The nanobody in this study covered the edge of a strand, a neighbouring helix and nearby loops on an N-acetyltransferase domain-containing protein from Gammaproteobacteria. Its CDR3 paired with the strand, backbone to backbone, while CDR2 rested against the helix. Every structure and binding effect described here was computed, not measured.

Target sequence: MEITIRLIETESIEDKGIFETLFREYLSGFSVELDLSVIAQLFALPYLHGFISFVDNKPAGFAVCFESFSTYRAQRVMNIHDFMVSDNFRGKGVGKAQLNGIEQYCRDNDYLKITLEVGDDNVAAKKLYSSLDYEDYRLVLKGQQHWQKYLN

Starting nanobody: QVQLVETGGGLVQAGGSLRLSCAASGRTSILPTMAWFRQAPGTEREFVALINKSGDTRYADSVKGRFVISRDNDKNMAYLQMNSLKSEDTAIYYCGATKEFIISSTVSPSLIDYWGQGTQVTVSS

Backbone model:
């Protein structure tokens, strides 16, 4: 079983089509209809880093990532916003391979760290992330809080 | 379009060494994966080594400990240092490159986007 991952080329019709198919599957699990204008807006963002994973050259999953910047370290930070493995490829190690590929991309491009959010009840995802040395920063960095305000 | 050109092939005695070079040219960013494959007469093209942009490497079991892949990202070059050569290393050696990060241990020719024309390595006994 051959597993690969690549960065989405936002001008690629092929990459966009593969992403649309996988993203539609992803949204169906949340009872959300795909709005193609969302994909068009997403692909126009200069800080988007999208990834598609393949198993034996077949699309198997995707990640939607956004970068930010640490001013103290003068290095970029990669946030994994959406992370998906297609149901047809579950239980085959694709999720771990997808994370490994994103990490390699980040190392190749001098990123400081990777961040993500995971639901407290998502035992499978938490086990996957901890197996690759991700940590819950609430347990490590107790002096910092994240605050928000909705503007509409 | 990426073009790959291999150099450094030739005839060498068993136990000897050769260094292969691969020059990448064309209007493209530095590709994340460069690799060497080889093909002996009557066989399929087989994986030898790969190297990613940050310098992490992987080798076929048959060459591990004897061959060293490296790359120079500034010159867009990849190299294969072949030491302790054996007659079974006789083959045409191909440089390959892809935009894919190859995560699984299996590395087939189908994962490679661009190929060089190959360079002959002949190991005499």
């Amino acid at each position: 079983m051959e597993i690969t991952i690549r960065l989405i080329e936002t001008e690629s019709i092929e990459d966009k089509g593969i992403f649309e198919t996988l993203f539609r599957e992803y949204l169906s699990g949340f009872s959300v209809e795909l709005d193609l204008s969302v994909i068009a807006q997403l692909f126009a963002l200069p800080y988007l880093h999208g990834f598609i994973s393949f198993v034996d050259n077949k699309p198997a999953g995707f990640a939607v990532c956004f970068e930010s910047f640490s001013t103290y370290r003068a290095q970029r930070v990669m946030n994994i916003h959406d992370f998906m493995v297609s149901d047809n490829f579950r239980g085959k190690g694709v999720g771990k391979a997808q994370l490994n590929g994103i990490e390699q991309y980040c190392r190749d491009n001098d990123y400081l760290k990777i961040t993500l959010e995971v639901g407290d009840d998502n035992v499978a995802a938490k086990k996957l992330y901890s197996s690759l040395d991700y940590e819950d920063y609430r347990l490590v960095l107790k002096g910092q809080q994240h605050w928000q305000k909705y503007l509409n | 379009q990426v073009q790959l050109v291999e150099t450094g092939g030739g005839l060498v005695q068993a136990g000897g060494s050769l260094r292969l070079s691969c020059a990448a040219s064309g209007r493209t960013s530095i590709l994340p994966t460069m690799a060497w494959f080889r093909q002996a007469p009557g066989t399929e093209r087989e994986f030898v080594a790969l190297i990613n942009k940050s310098g992490d490497t992987r080798y076929a079991d048959s060459v591990k400990g004897r061959f060293v892949i490296s790359r120079d990202n500034d010159k867009n070059m990849a190299y294969l240092q072949m030491n302790s050569l054996k007659s079974e290393d006789t083959a045409i050696y191909y440089c390959g490159a892809t935009k894919e990060f190859i995560i699984s241990s299996t590395v087939s020719p189908s994962l490679i986007d661009y190929w060089g024309q190959g360079t002959q390595v002949t190991v005499s006994s």

Numbering runs sequentially along each chain rather than by an antibody scheme. Each step altered the current lead, the best design up to that point, and all changed residues belonged to the binder.

The first step changed Leu111 to Arg in CDR3, where leucine lay against target Glu2 and Thr4. The predicted effect on binding was strongly negative. No reliable pose emerged, so one can only infer that a long, charged side chain suited this spot poorly.

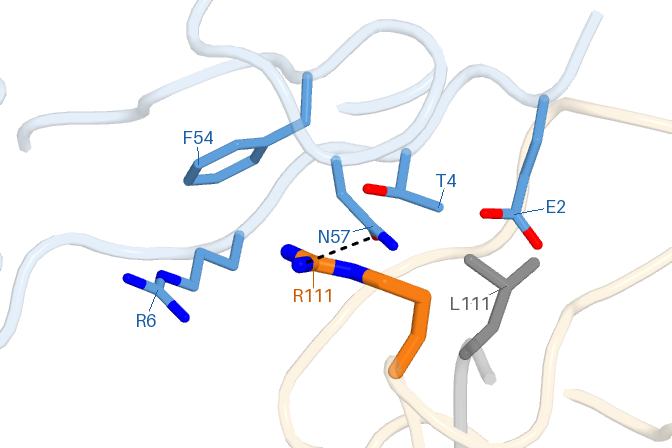
Leu111 to Arg near target Glu2, Thr4 and Arg6, with the old side chain gray, the new one orange and target residues blue. Here and below, any dashes link polar atoms that lie close in one sampled model; only those that persist from model to model count as bonds in the text.

Next came Phe101 to Leu with Ser110 to Tyr. Phenylalanine made a backbone hydrogen bond to target Ile5 and packed against Ile5, Gln104 and Tyr105; serine only grazed target Glu2 and Asn57. Predicted binding held steady. Leucine kept the same contacts and tyrosine merely brushed Asn57, suggesting that an aromatic ring was dispensable at 101.

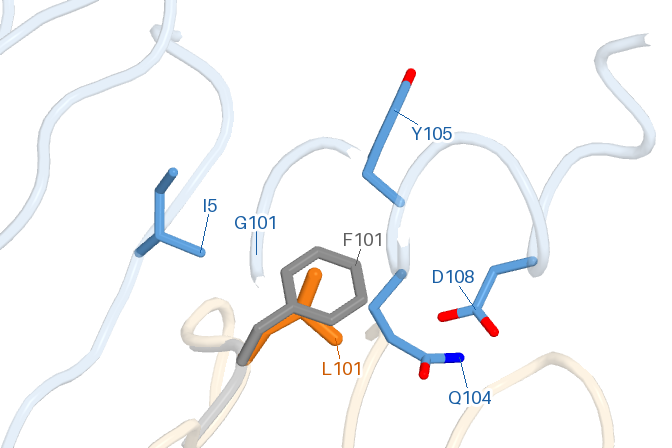
Phe101 to Leu beside target Ile5, Gln104 and Tyr105.

The following step changed Phe101 to Tyr, at the same spot between the target's strand and helix. With this swap, the nanobody became a stronger predicted binder and the current lead. Tyrosine kept the backbone bond, packed against target Gln104, Tyr105 and Asp108, and hydrogen-bonded to Asp108, although binder Ser54 lost its bond to Gln104. A better fit along the helix may explain the gain.

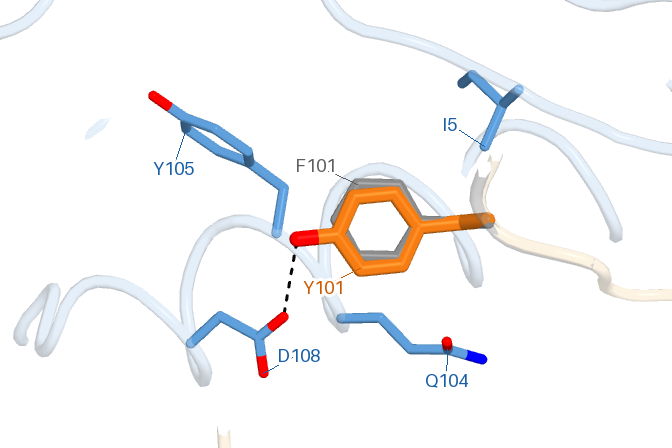
Phe101 to Tyr beside target Gln104, Tyr105 and Asp108.

Lys53 to Tyr was then paired with Ile103 to Phe. The CDR2 lysine touched target Asp108 and hydrogen-bonded to Asn109; isoleucine bonded to the backbone of target Ile3 and nestled against Ile5, Ala97 and Asn100. Modelling suggested that the pair hindered recognition. Phenylalanine added contact with target Gly101, but the Asn109 bond vanished and binder Ser54 let go of Asp108. A loosened CDR2 or crowding by the ring could have been responsible.

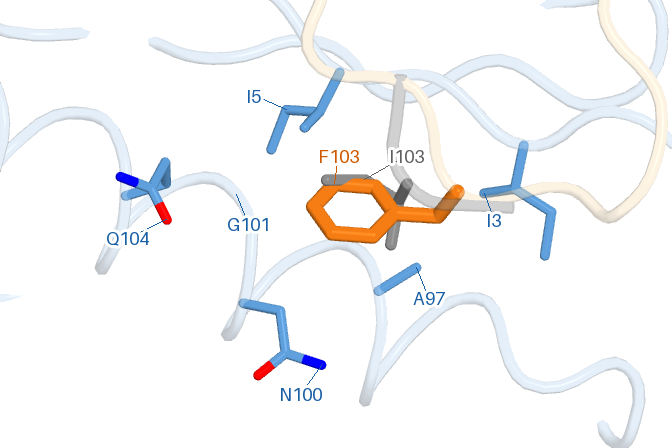
Ile103 to Phe among target Ile5, Ala97, Asn100 and Gly101.

Consider Glu100 to Trp, which replaced a hydrogen-bond partner of target Thr4 and a salt-bridge partner of Arg6. It worsened predicted binding sharply. Tryptophan spread over target Thr4, Ile5, Arg6 and Phe54 but made neither polar interaction, and binder Ser108 lost a bond to Glu2. Extra packing apparently could not replace a complementary charge.

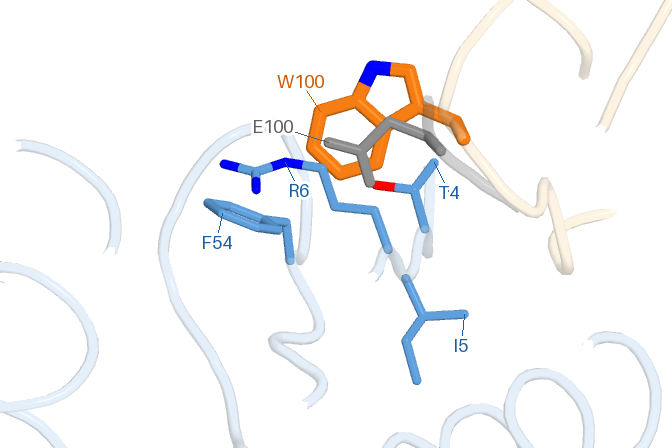
Glu100 to Trp beside target Thr4, Arg6 and Phe54.

Leu111 to Phe revisited the side chain resting on target Glu2 and Thr4. According to the prediction, this variant bound far worse than the current lead. The ring touched the same residues, but binder Ser108 lost its hydrogen bonds to Glu2, perhaps because a bulkier neighbour displaced the loop.

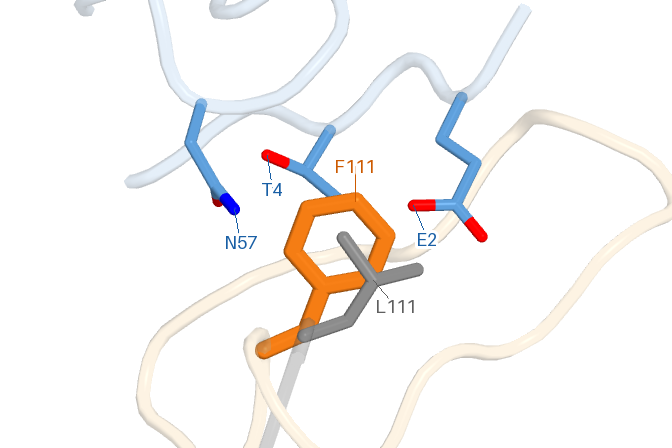
Leu111 to Phe beside target Glu2 and Thr4.

Another step combined Arg27 to Ala, in CDR1, with Val107 to Tyr. Arginine had no persistent target contact, and valine only skimmed target Glu2. The computed effect was negative. Neither replacement gained a contact, while binder Lys99 drew away from Arg6 and Leu111 from Thr4. The cause may have been indirect and could not be assigned to either change.

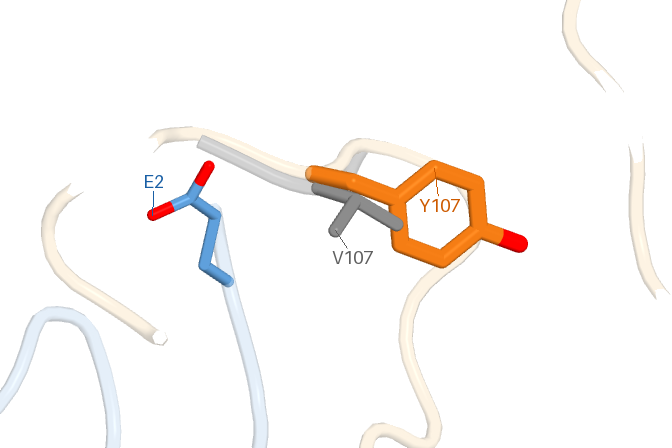
Val107 to Tyr near target Glu2.

Ser104 to Ala altered a residue that touched target Glu2 and Ile3 and bonded to the Ile3 backbone through both its backbone and its hydroxyl. Predicted binding deteriorated greatly. Alanine preserved the backbone pairing but lost the hydroxyl bond and the Glu2 contact. That small polar group probably helped fasten CDR3 to the strand.

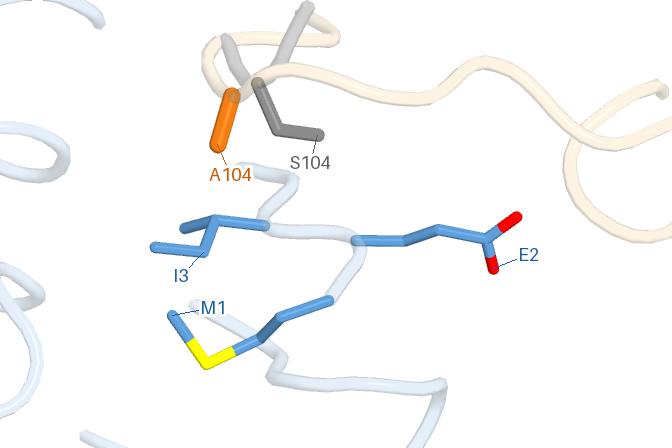
Ser104 to Ala beside target Glu2 and Ile3.

Ile102 to Thr changed a side chain packed against target Thr4. The nanobody ended up a much weaker predicted binder. Without a trustworthy pose, the reason remained uncertain, though the smaller, more polar threonine may have removed hydrophobic support for the loop.

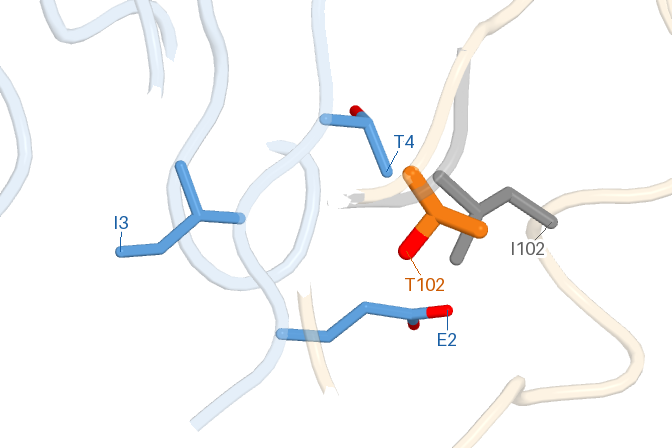
Ile102 to Thr near target Ile3 and Thr4.

Thr106 to Lys put a positive charge where threonine leaned on target Glu2. The model suggested that recognition was essentially unaffected. Lysine also leaned on Glu2 but formed no salt bridge, a reminder that nearby opposite charges need not pair.

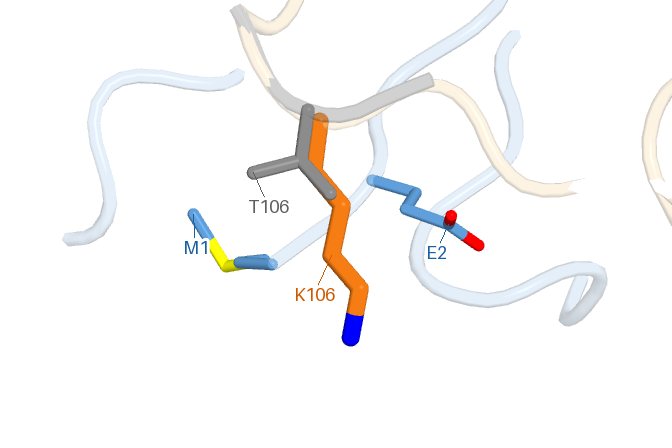
Thr106 to Lys near target Met1 and Glu2.

Lys99 to Arg came together with Glu100 to Asp. Lysine formed a salt bridge with target Glu9 while lying against the like-charged Arg6, and glutamate held target Thr4 and Arg6. The pair improved predicted binding and was carried into the current lead. Arginine, though still near Arg6, bridged both target Glu9 and Asp15 and bonded to the Leu7 backbone. Aspartate kept the glutamate's interactions and added packing on Ile5. The richer polar network plausibly helped, although neither change was tested alone.

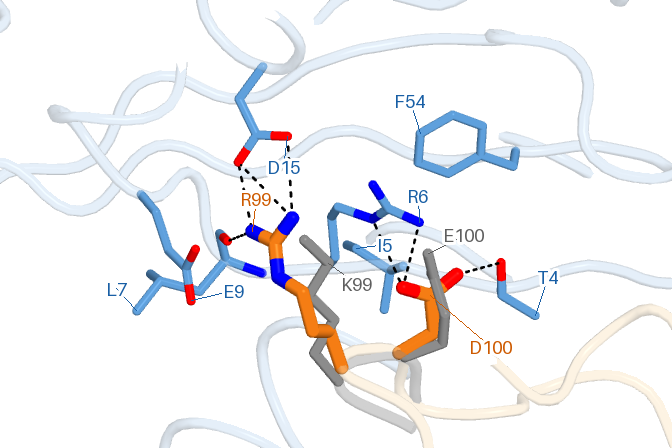
Lys99 to Arg and Glu100 to Asp beside target Thr4, Arg6, Leu7, Glu9 and Asp15.

Arg99 to Thr then replaced the residue linking target Leu7, Glu9 and Asp15. The variant was predicted to bind worse than the current lead. Threonine barely reached target Arg6 and Glu9, suggesting that length and positive charge were worth more here than relief from repulsion by Arg6.

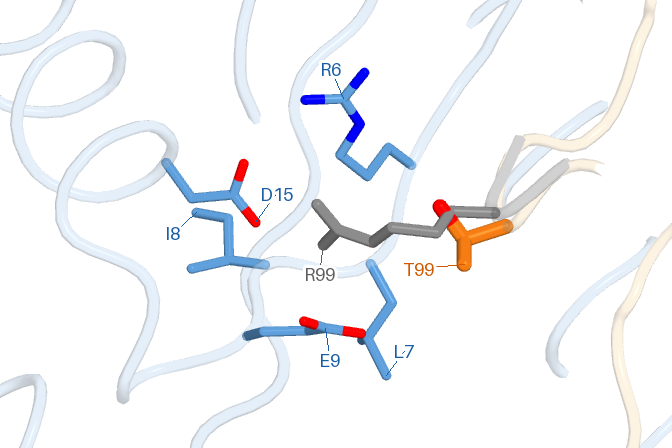
Arg99 to Thr near target Arg6, Glu9 and Asp15.

Tyr101 to Glu was combined with Ser108 to Asn. Tyrosine lay against target Ile5, Gln104, Tyr105 and Asp108, while serine hydrogen-bonded to target Glu2. The modelled effect was strongly negative. Asparagine retained the Glu2 bonds, but glutamate kept only its backbone bond to Ile5. Lost packing and an acid placed near target Asp108 were likely causes, though the asparagine could not be excluded.

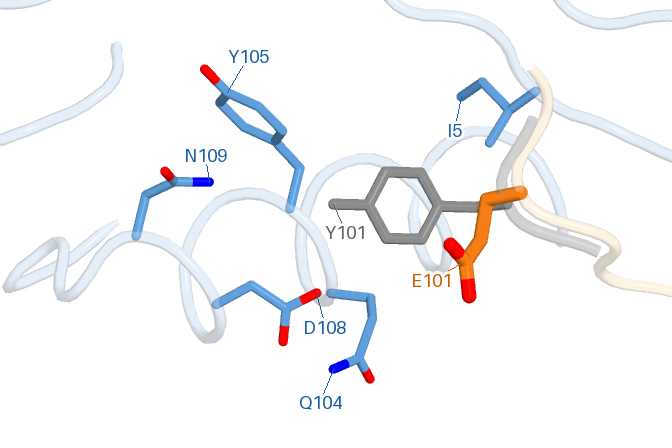
Tyr101 to Glu near target Ile5, Gln104, Tyr105 and Asp108.

Ile103 to Tyr enlarged the side chain seated among target Ile5, Ala97, Asn100 and Gly101. Computed binding declined. Tyrosine bonded to the Asn100 backbone but left Ala97, and binder Ser104 lost its hold on target Ile3. The ring seemed to disturb the adjacent strand pairing, at a cost that new polar contacts did not repay.

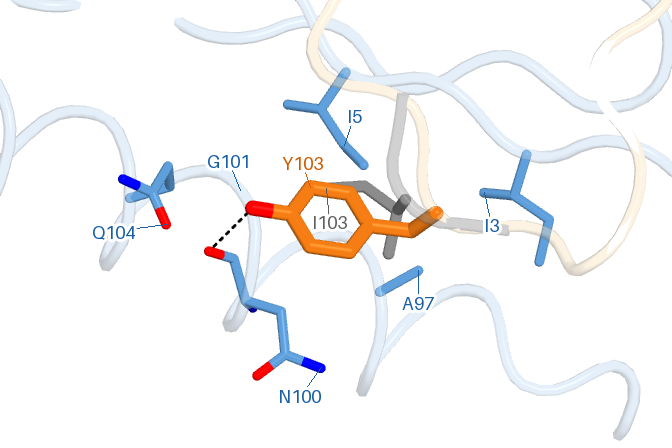
Ile103 to Tyr among target Ile3, Ile5, Ala97 and Asn100.

Tyr101 to Met replaced the ring that packed along the helix and bonded to target Asp108. With methionine swapped in, the nanobody was expected to bind much like the current lead, which kept its tyrosine. Methionine retained the backbone bond and packed against target Ile5, Gly101 and Tyr105. Nonpolar packing could apparently stand in for the Asp108 hydrogen bond.

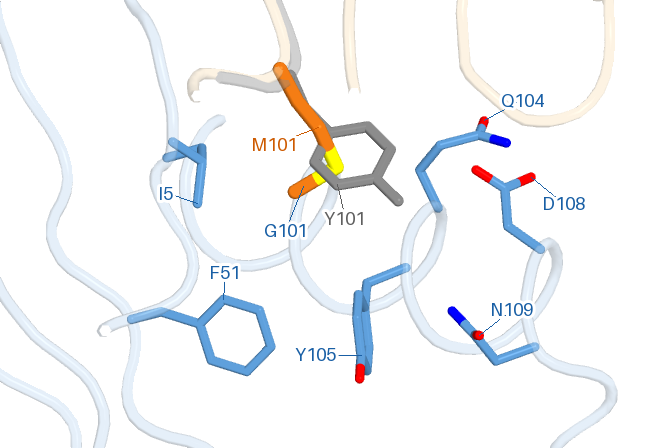
Tyr101 to Met beside target Ile5, Gly101, Tyr105 and Asp108.

In CDR2, Asn52 to Ile changed a residue that by then scarcely touched target Gln104 and Asp108. The model suggested enhanced recognition, and this variant became the current lead. Isoleucine packed against both residues, probably covering the nonpolar stems of their side chains, although binder Ile103 lost contact with target Asn100.

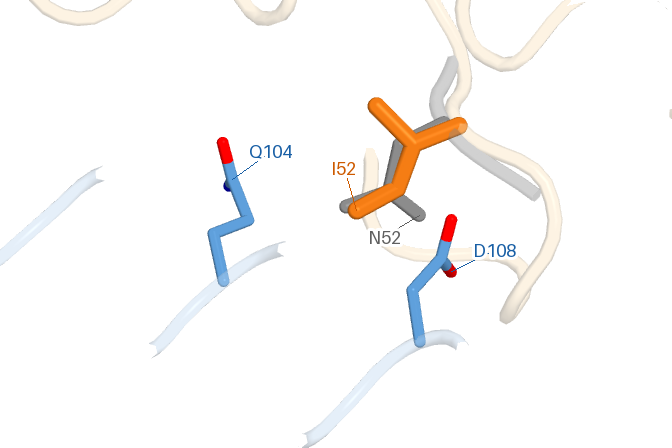
Asn52 to Ile beside target Gln104 and Asp108.

Tyr101 to Arg was tried with Asp113 to Tyr. The original tyrosine engaged target Gln104, Tyr105 and Asp108, whereas aspartate only grazed target Arg6. Together the changes worsened predicted binding severely. Arginine bonded to Gln104 and formed a salt bridge with Asp108, and the new tyrosine bonded to Arg6. However, packing on Tyr105 disappeared, binder Ile52 and Lys53 left Asp108, and Lys53 released Asn109. Those losses may have outweighed the new bonds, but the two changes could not be separated.

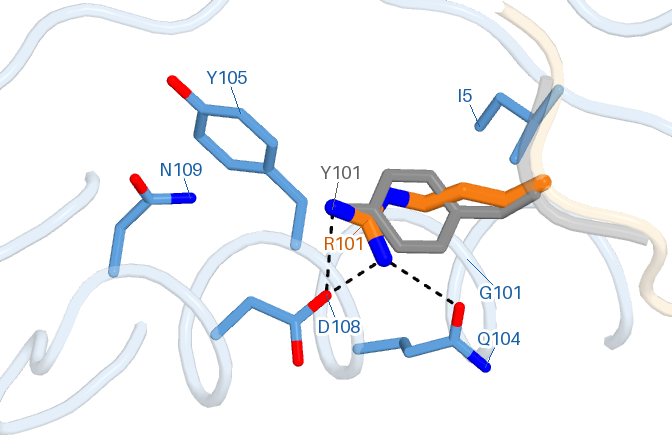
Tyr101 to Arg beside target Gln104, Tyr105, Asp108 and Asn109.

The best design overall carried Asn52 to Ile, Lys99 to Arg, Glu100 to Asp and Phe101 to Tyr. It was predicted to bind far better than the starting nanobody, with a confidently modelled interface.

Final nanobody: QVQLVETGGGLVQAGGSLRLSCAASGRTSILPTMAWFRQAPGTEREFVALIIKSGDTRYADSVKGRFVISRDNDKNMAYLQMNSLKSEDTAIYYCGATRDYIISSTVSPSLIDYWGQGTQVTVSS

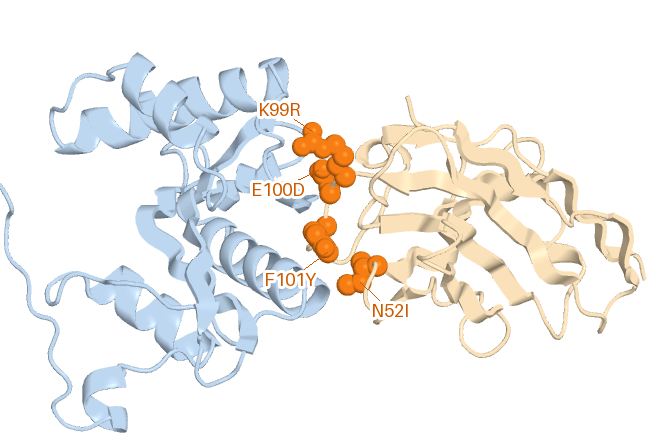
The final complex, with the target pale blue, the binder pale orange and side chains that differ from the start shown as orange spheres.

For this target, the predictions favor a CDR3 whose positions 101, 103 and 104 pair with the backbone of target Ile3 and Ile5. They favor arginine at binder position 99, facing target Glu9 and Asp15, and an acid at 100, facing Thr4 and Arg6. Position 101 prefers a sizeable uncharged side chain, tyrosine or methionine, against the helix. Isoleucine suits 102 and 103, serine supplies a useful hydroxyl at 104, and leucine at 111 accompanies the bonds from binder Ser108 to target Glu2. In CDR2, the predictions favor isoleucine at 52, with Lys53 and Ser54 holding the helix around target Asp108.

They disfavor aromatic rings at binder positions 100, 103 and 111, arginine at 111, threonine at 99 or 102, and alanine at 104. Charge at 101 also looks risky, although it was tested only alongside other changes. In these models, a new contact seldom paid off when it displaced an existing hold on the strand or helix.